# Mutations in a minibinder against a Neisseria VanZ family protein

The binder covered a largely hydrophobic surface of the target, a VanZ family protein from Neisseria, spanning several helices and an adjoining loop. Structures and binding outcomes alike were computational predictions, and none was measured.

Target sequence: MLTPTIPRNRWLLFSVLWLTAMLYQLLQESSGGTAPFPHFDKIAHFAIFFAQFWLLSKIWLNERYNIPIRSLVITAVCLAAVTETAQALFTNTRQGDWLDAIADIAGATTALWLAQKVQNAHRNI

Starting binder, 71 residues in two helices: QKKKKKDDDDLEKKITKIPFSIFLKLYLFLLKYLKKLKKDAPKNPEAKAEAAALARFTLFLSFFLFILLQD

This is the structural model for those sequences.
Amino acid sequence: MLTPTIPRNRWLLFSVLWLTAMLYQLLQESSGGTAPFPHFDKIAHFAIFFAQFWLLSKIWLNERYNIPIRSLVITAVCLAAVTETAQALFTNTRQGDWLDAIADIAGATTALWLAQKVQNAHRNI
Amino acid sequence: QKKKKKDDDDLEKKITKIPFSIFLKLYLFLLKYLKKLKKDAPKNPEAKAEAAALARFTLFLSFFLFILLQD
């Protein structure tokens, strides 16, 4: 079994807290609510996943370690799939909205891309 | 060796502030939009529901901004 070494610092705590808050927010989403403006749902999915993966990346950046990009991308895809499935089942509204999953993954990958730029600032090239 | 460490630290700080700057702008925009919706809410039950949803998301974003201030 291969898992990345996870440094124990405050960013791990913040990442866990954000994950808990995200899951709570998603479970509170009601299919009966109306969006305050077009594409609000996509913006929300993007922003939430961006924040989650930025905080996760800080765990390694704080210690000047390499970010486990492959593991985090896999995590992002899995998390997006799980959260979209849970929302579809709980809302009972018959939508598998692939655009939500795309927004999730786009948010996560944008955060990781930006975090990689920080990591590259540390490299000796 | 000193030069590389100093240059990396400066670039790191600049890039690290990008997410805070972006999310702060989004947060302020959403606050303005929320005030607009709340002004309309007494007259329109749909606007009231929209304001509640936006308020919850905006509060969630403020949590992220607070976390980033701990950097």

Each candidate was compared with the baseline, the best design up to that point. All mutations were in the binder; residues named in three-letter form belong to the target unless assigned to the binder.

## 1. Positions 33 and 50

Mutating tyrosine 33 to glutamate and glutamate 50 to glutamine improved predicted binding, and both were carried forward. Position 33, in the first helix, lost its contacts with Pro36 but kept Phe37. The glutamine, in the second helix, hydrogen-bonded to Thr34 and the Ala35 backbone where glutamate had only packed against the loop. An amide can donate hydrogen bonds, which may have helped, although neither mutation was tested alone.

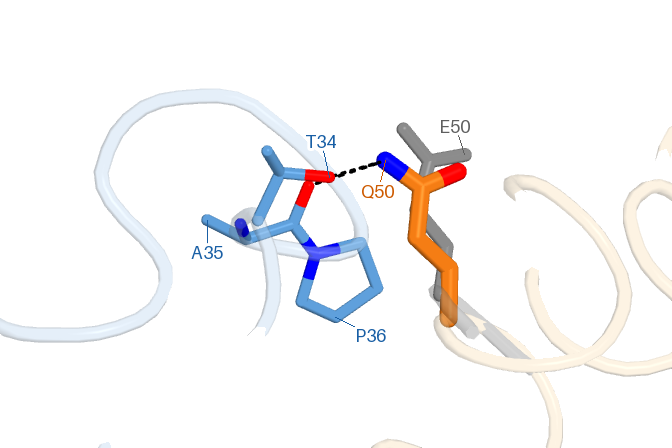
Glutamate 50 to glutamine near Thr34, Ala35 and Pro36, with the old side chain gray, the new one orange and target residues blue. The close-ups each come from a single predicted structure, whose polar contacts are dashed; the text counts only contacts that most of the models share.

## 2. Positions 67 and 70

Isoleucine 67 to valine with glutamine 70 to methionine left predicted binding unchanged, so the baseline stayed. Near the second helix's end, valine kept Phe14 but lost Leu55. Methionine added packing against Phe14, perhaps compensating, and the backbone hydrogen bond to Arg10 persisted.

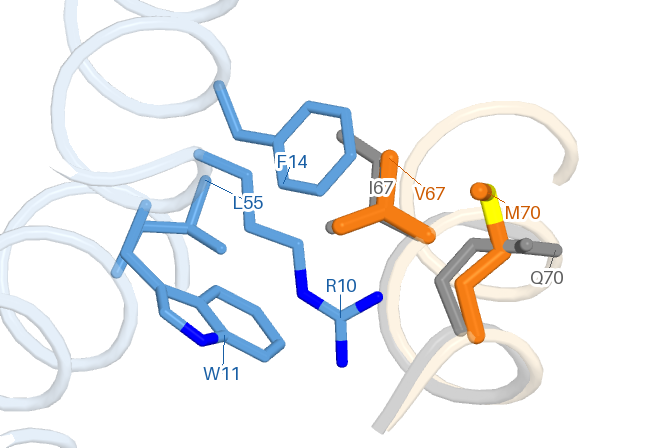
Isoleucine 67 to valine and glutamine 70 to methionine near Arg10, Trp11, Phe14 and Leu55.

## 3. Positions 23 and 46

Phenylalanine 23 to valine plus glutamate 46 to glutamine was predicted to be harmless, but was not kept. Midway along the first helix, valine retained Phe50 while losing Ala47 and Ala51, and position 46 lost its hydrogen bond to Thr34. Those contacts were apparently dispensable here.

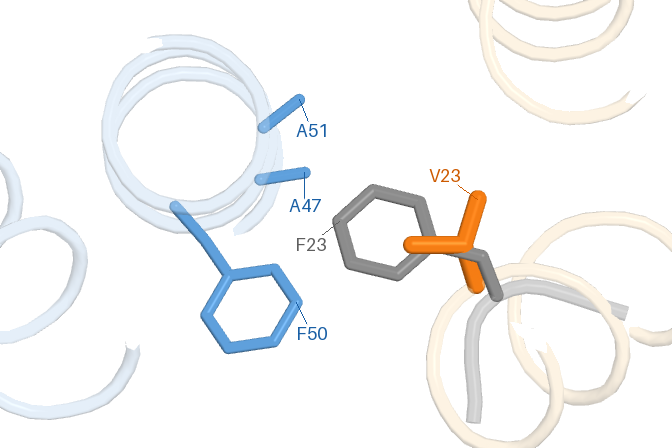
Phenylalanine 23 to valine near Ala47, Phe50 and Ala51.

## 4. Position 60

Phenylalanine 60 to methionine strengthened the modelled interaction and entered the baseline. Both side chains packed from the second helix against Trp18, Ala21, Met22, Gln25 and Ile48, so the contacts did not explain the gain. Flexible methionine may fit this site more comfortably than a rigid ring.

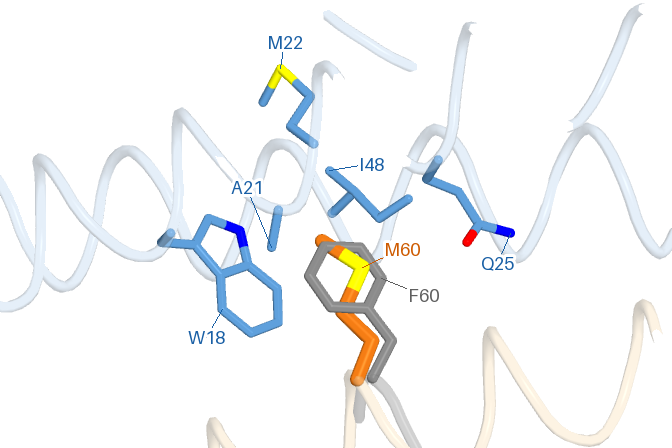
Phenylalanine 60 to methionine near Trp18, Ala21, Met22, Gln25 and Ile48.

## 5. Position 8

Aspartate 8 to alanine made no difference to predicted binding and was set aside. Either residue only grazed Ala121, suggesting that this early part of the first helix contributed little in that pose.

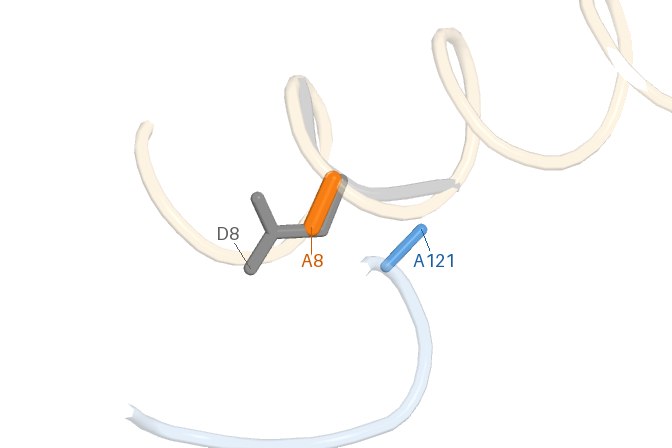
Aspartate 8 to alanine near Ala121.

## 6. Positions 54 and 67

Leucine 54 to serine with isoleucine 67 to aspartate was predicted to be very harmful. Leucine had packed against Pro36 and Phe40, and isoleucine against Phe14 and Leu55. The candidate could not be placed reliably, plausibly because two hydrophobic anchors had become small and polar.

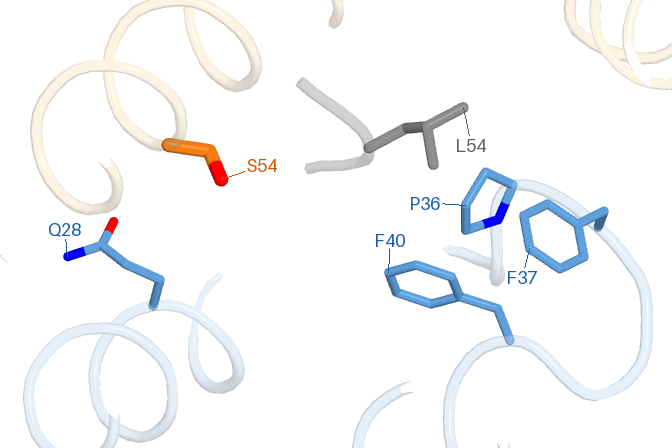
Leucine 54 to serine, overlaid on the earlier design's pose, near Pro36, Phe37 and Phe40.

## 7. Positions 12 and 37

Predicted binding fell sharply after mutating glutamate 12 to asparagine and leucine 37 to proline. Position 12 lost its hydrogen bond and packing with His122, and position 37 no longer rested on Pro36. Proline may also have distorted the first helix.

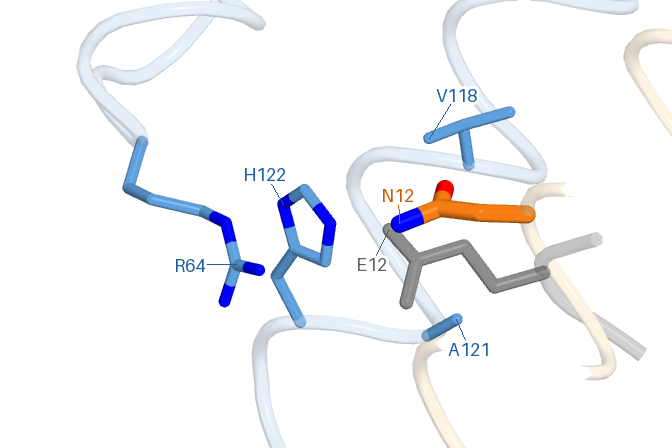
Glutamate 12 to asparagine near Arg64, Val118, Ala121 and His122.

## 8. Positions 50 and 54

Glutamine 50 to tryptophan and leucine 54 to phenylalanine gave a poorer predicted binder. Tryptophan packed along the loop and against Phe40 but lost the hydrogen bonds to Thr34 and Ala35. Phenylalanine exchanged Pro36 for Phe37. Extra bulk apparently could not replace the polar fit.

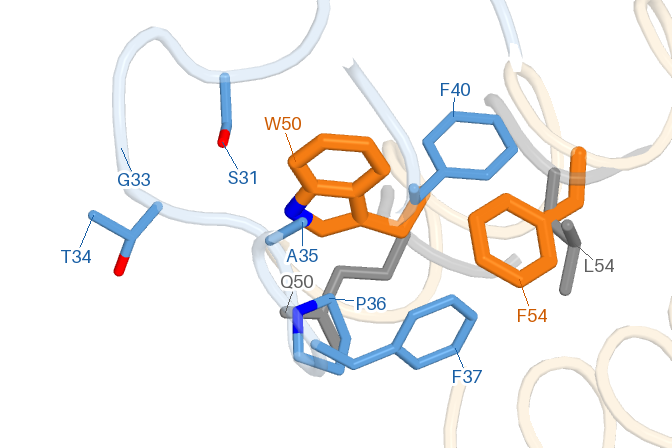
Glutamine 50 to tryptophan and leucine 54 to phenylalanine near Thr34, Ala35, Pro36, Phe37 and Phe40.

## 9. Positions 23 and 61

With phenylalanine 23 to methionine and leucine 61 to phenylalanine, the modelled interaction weakened. Methionine lost only Ala51, while position 61, previously just brushing Ala47, packed against Trp18, Ala47 and Ile48. Since valine had been tolerated at 23, crowding by the new ring was a possible cause.

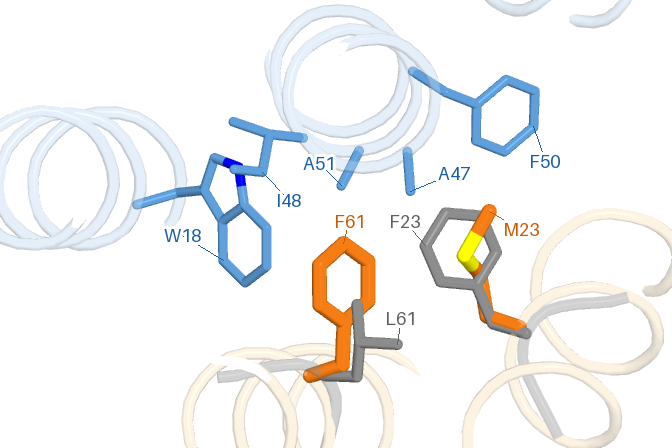
Phenylalanine 23 to methionine and leucine 61 to phenylalanine near Trp18, Ala47, Ile48, Phe50 and Ala51.

## 10. Positions 46 and 71

Glutamate 46 to serine with aspartate 71 to valine reduced predicted binding. Serine lost the Thr34 hydrogen bond, and the terminal valine gave up Trp11 packing and a salt bridge to Lys58. Losing that hydrogen bond had been tolerated in candidate 3, which cast more suspicion on position 71.

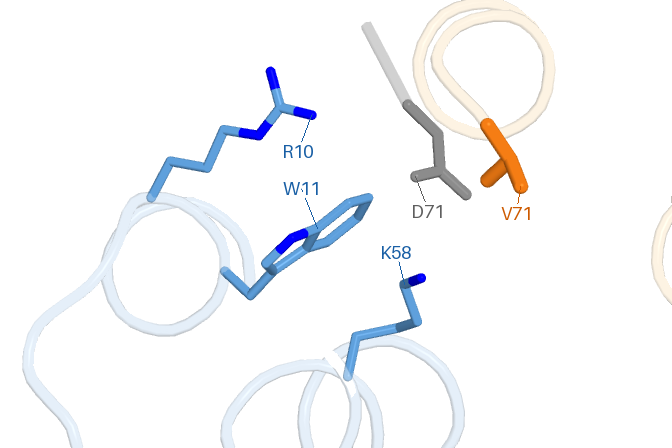
Aspartate 71 to valine near Arg10, Trp11 and Lys58.

## 11. Positions 23 and 68

Phenylalanine 23 to glutamate plus leucine 68 to tryptophan was predicted to be harmful. Position 68 remained at the fringe of Trp54. Glutamate kept only Phe50, as valine had, so its charge on a nonpolar patch seemed a likelier problem than the lost contacts.

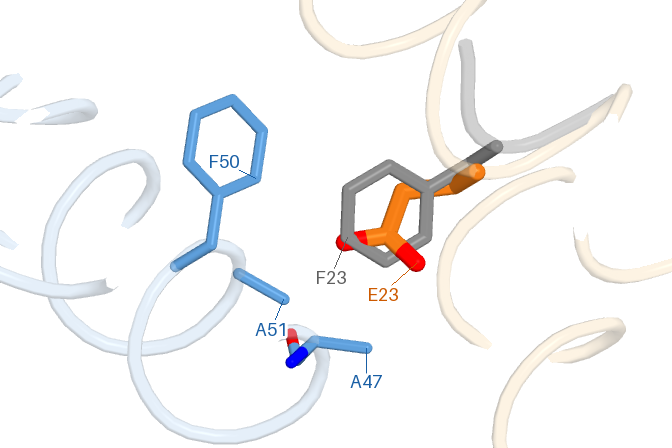
Phenylalanine 23 to glutamate near Ala47, Phe50 and Ala51.

## 12. Positions 8 and 33

Aspartate 8 to threonine and glutamate 33 to glutamine had a neutral predicted effect and were not adopted. Threonine settled against Ala121, and glutamine packed on Phe37 as glutamate had, suggesting that position 33 did not need a charge.

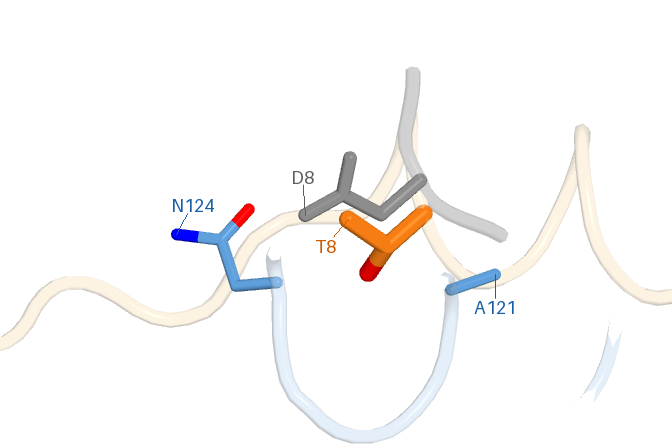
Aspartate 8 to threonine near Ala121 and Asn124.

## 13. Positions 16 and 19

Threonine 16 to isoleucine with proline 19 to tryptophan weakened the modelled interaction. Isoleucine gained firmer contact with Trp54, while position 19 left Trp54, kept Phe50 and reached Phe46, Thr110 and Leu114. The binder's Glu12 lost His122, so the added bulk may have displaced the first helix.

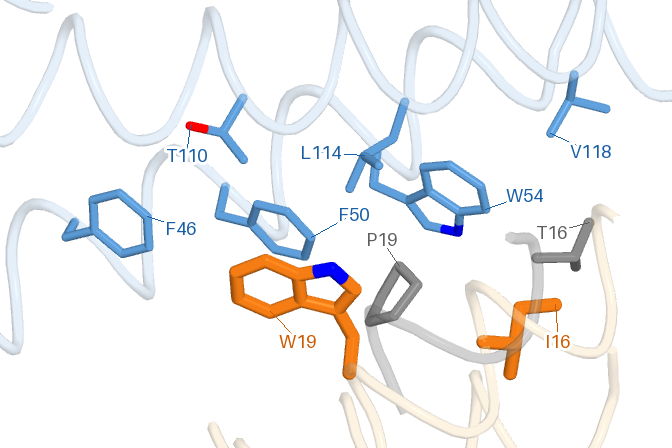
Threonine 16 to isoleucine and proline 19 to tryptophan near Phe46, Phe50, Trp54, Thr110 and Leu114.

## 14. Positions 23 and 70

Phenylalanine 23 to lysine with glutamine 70 to phenylalanine produced a much poorer predicted binder. Lysine made no lasting contact with the patch of Ala47, Phe50 and Ala51. Position 70 kept its backbone bond to Arg10 and gained Phe14, like the tolerated methionine, making the lysine's charge the likelier cause.

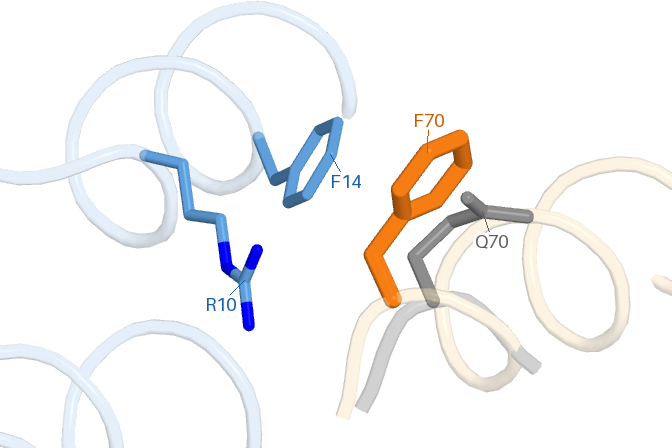
Glutamine 70 to phenylalanine near Arg10 and Phe14.

## 15. Positions 33 and 57

Glutamate 33 to leucine and phenylalanine 57 to arginine greatly reduced predicted binding. Glutamate had touched Phe37, and phenylalanine had packed from the second helix against Phe40, Ala44 and Ile48. No dependable pose emerged, possibly because that hydrophobic site could not accommodate a charge.

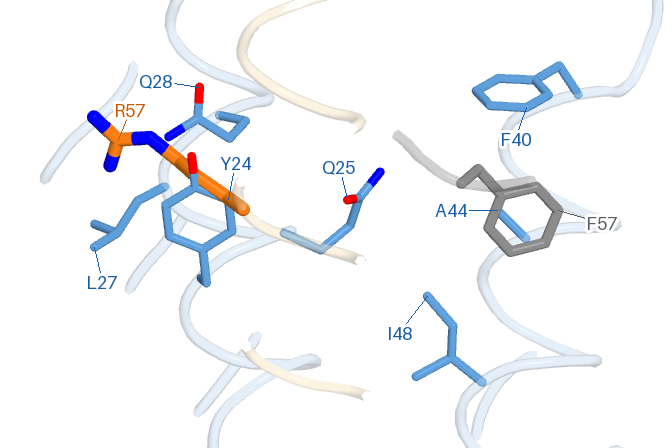
Phenylalanine 57 to arginine, overlaid on the earlier design's pose, near Gln25, Phe40, Ala44 and Ile48.

## 16. Positions 19 and 57

The modelled interaction became weaker with proline 19 to asparagine and phenylalanine 57 to tryptophan. Asparagine kept Phe50 but lost Trp54. Tryptophan retained the old contacts, added Gln25 and Leu26, and hydrogen-bonded to Glu29. However, the binder's Ile15 lost Lys117 and Val118, suggesting an unfavorable shift.

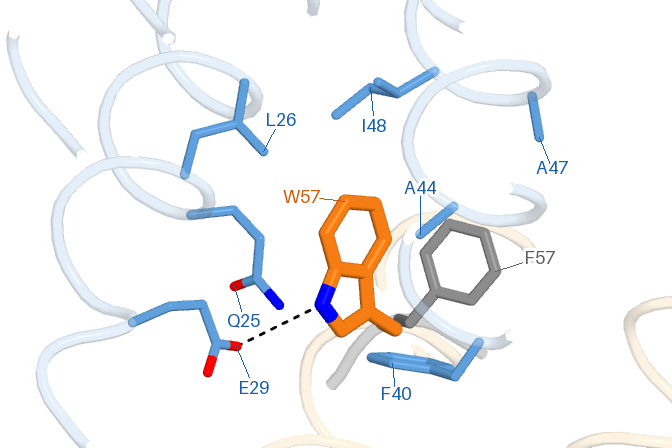
Phenylalanine 57 to tryptophan near Gln25, Leu26, Glu29, Phe40, Ala44 and Ile48.

## 17. Positions 33 and 57

Glutamate 33 to aspartate with phenylalanine 57 to tyrosine lowered predicted binding. The shorter aspartate scarcely reached Phe37. Tyrosine kept the ring's packing and added Gln25 and a hydrogen bond to Glu29. As with tryptophan, that bond brought no net benefit, although the accompanying mutations obscured the cause.

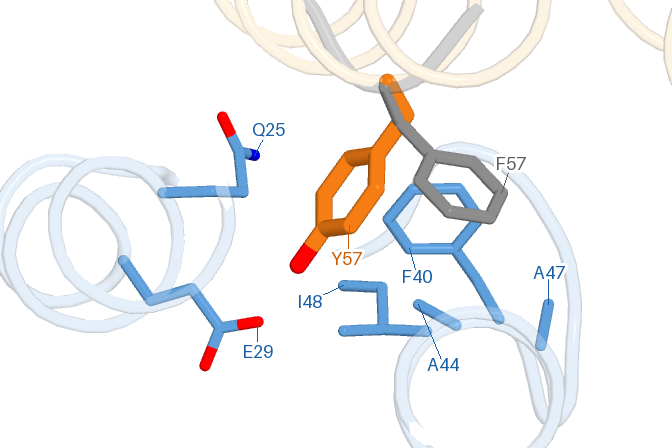
Phenylalanine 57 to tyrosine near Gln25, Glu29, Phe40, Ala44 and Ile48.

## 18. Positions 18 and 53

Isoleucine 18 to asparagine with alanine 53 to glutamate was predicted to be helpful and became the baseline. Position 18 lost Leu114. Position 53, formerly marginal, packed against Phe40 and made a backbone hydrogen bond with Gln25, despite lying near the like-charged Glu29 and Asp41. The first helix also rearranged its contacts, with the binder's Lys4 reaching His122 and its Asp8 reaching Arg64. Neither mutation could be credited separately.

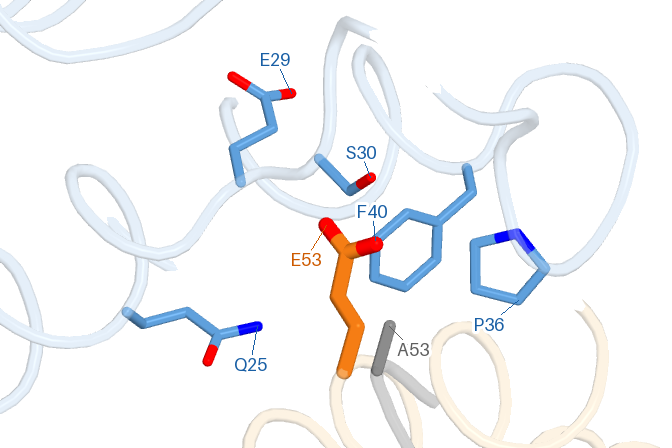
Alanine 53 to glutamate near Gln25, Glu29, Pro36 and Phe40.

## 19. Positions 11 and 67

Leucine 11 to tyrosine plus isoleucine 67 to alanine made the modelled interaction far weaker. Tyrosine lost leucine's packing against Ala121 and Ile125, while alanine kept Phe14 but lost Trp11. Loosening hydrophobic contacts on both helices at once probably contributed.

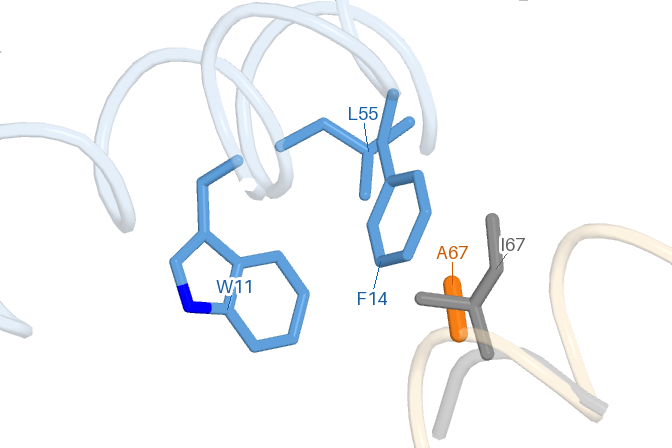
Isoleucine 67 to alanine near Trp11, Phe14 and Leu55.

## The final design

Candidate 18 was the best overall, a far better predicted binder than the start, with a confidently modelled interface. It carried tyrosine 33 to glutamate, glutamate 50 to glutamine, phenylalanine 60 to methionine, isoleucine 18 to asparagine and alanine 53 to glutamate.

Final sequence: QKKKKKDDDDLEKKITKNPFSIFLKLYLFLLKELKKLKKDAPKNPEAKAQAAELARFTLMLSFFLFILLQD

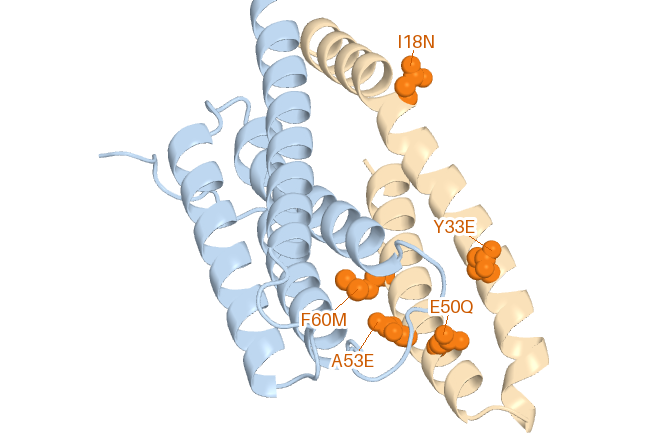
The whole final complex, with the target pale blue, the binder pale orange and side chains that differ from the start as orange spheres.

## What the predictions favored

The predictions favored a hydrophobic face on the binder's second helix: leucine 54 against Pro36 and Phe40, phenylalanine 57 against Phe40, Ala44 and Ile48, methionine 60 beside Trp18, and isoleucine or valine 67 against Phe14. The binder's Phe64, never varied, packed between Trp18 and Trp54. On the first helix, leucine 11 beside Ala121 and a nonpolar residue at 23 against Phe50 were preferred.

At the edges, the models favored polar partners: glutamine 50 for Thr34 and Ala35, aspartate 71 for Lys58, and glutamate or glutamine 33 beside Phe37. Asparagine 18 and glutamate 53 were favored as a pair.

The candidates predicted to bind less well suggested avoiding charge at 23, 57 or 67, very small residues at 54 or 67, proline at 37, and bulkier rings at 19, 50, 57 or 61, even when they added contacts. Only methionine 60 was shown to improve the prediction on its own, so most of these preferences remained inferences from paired mutations.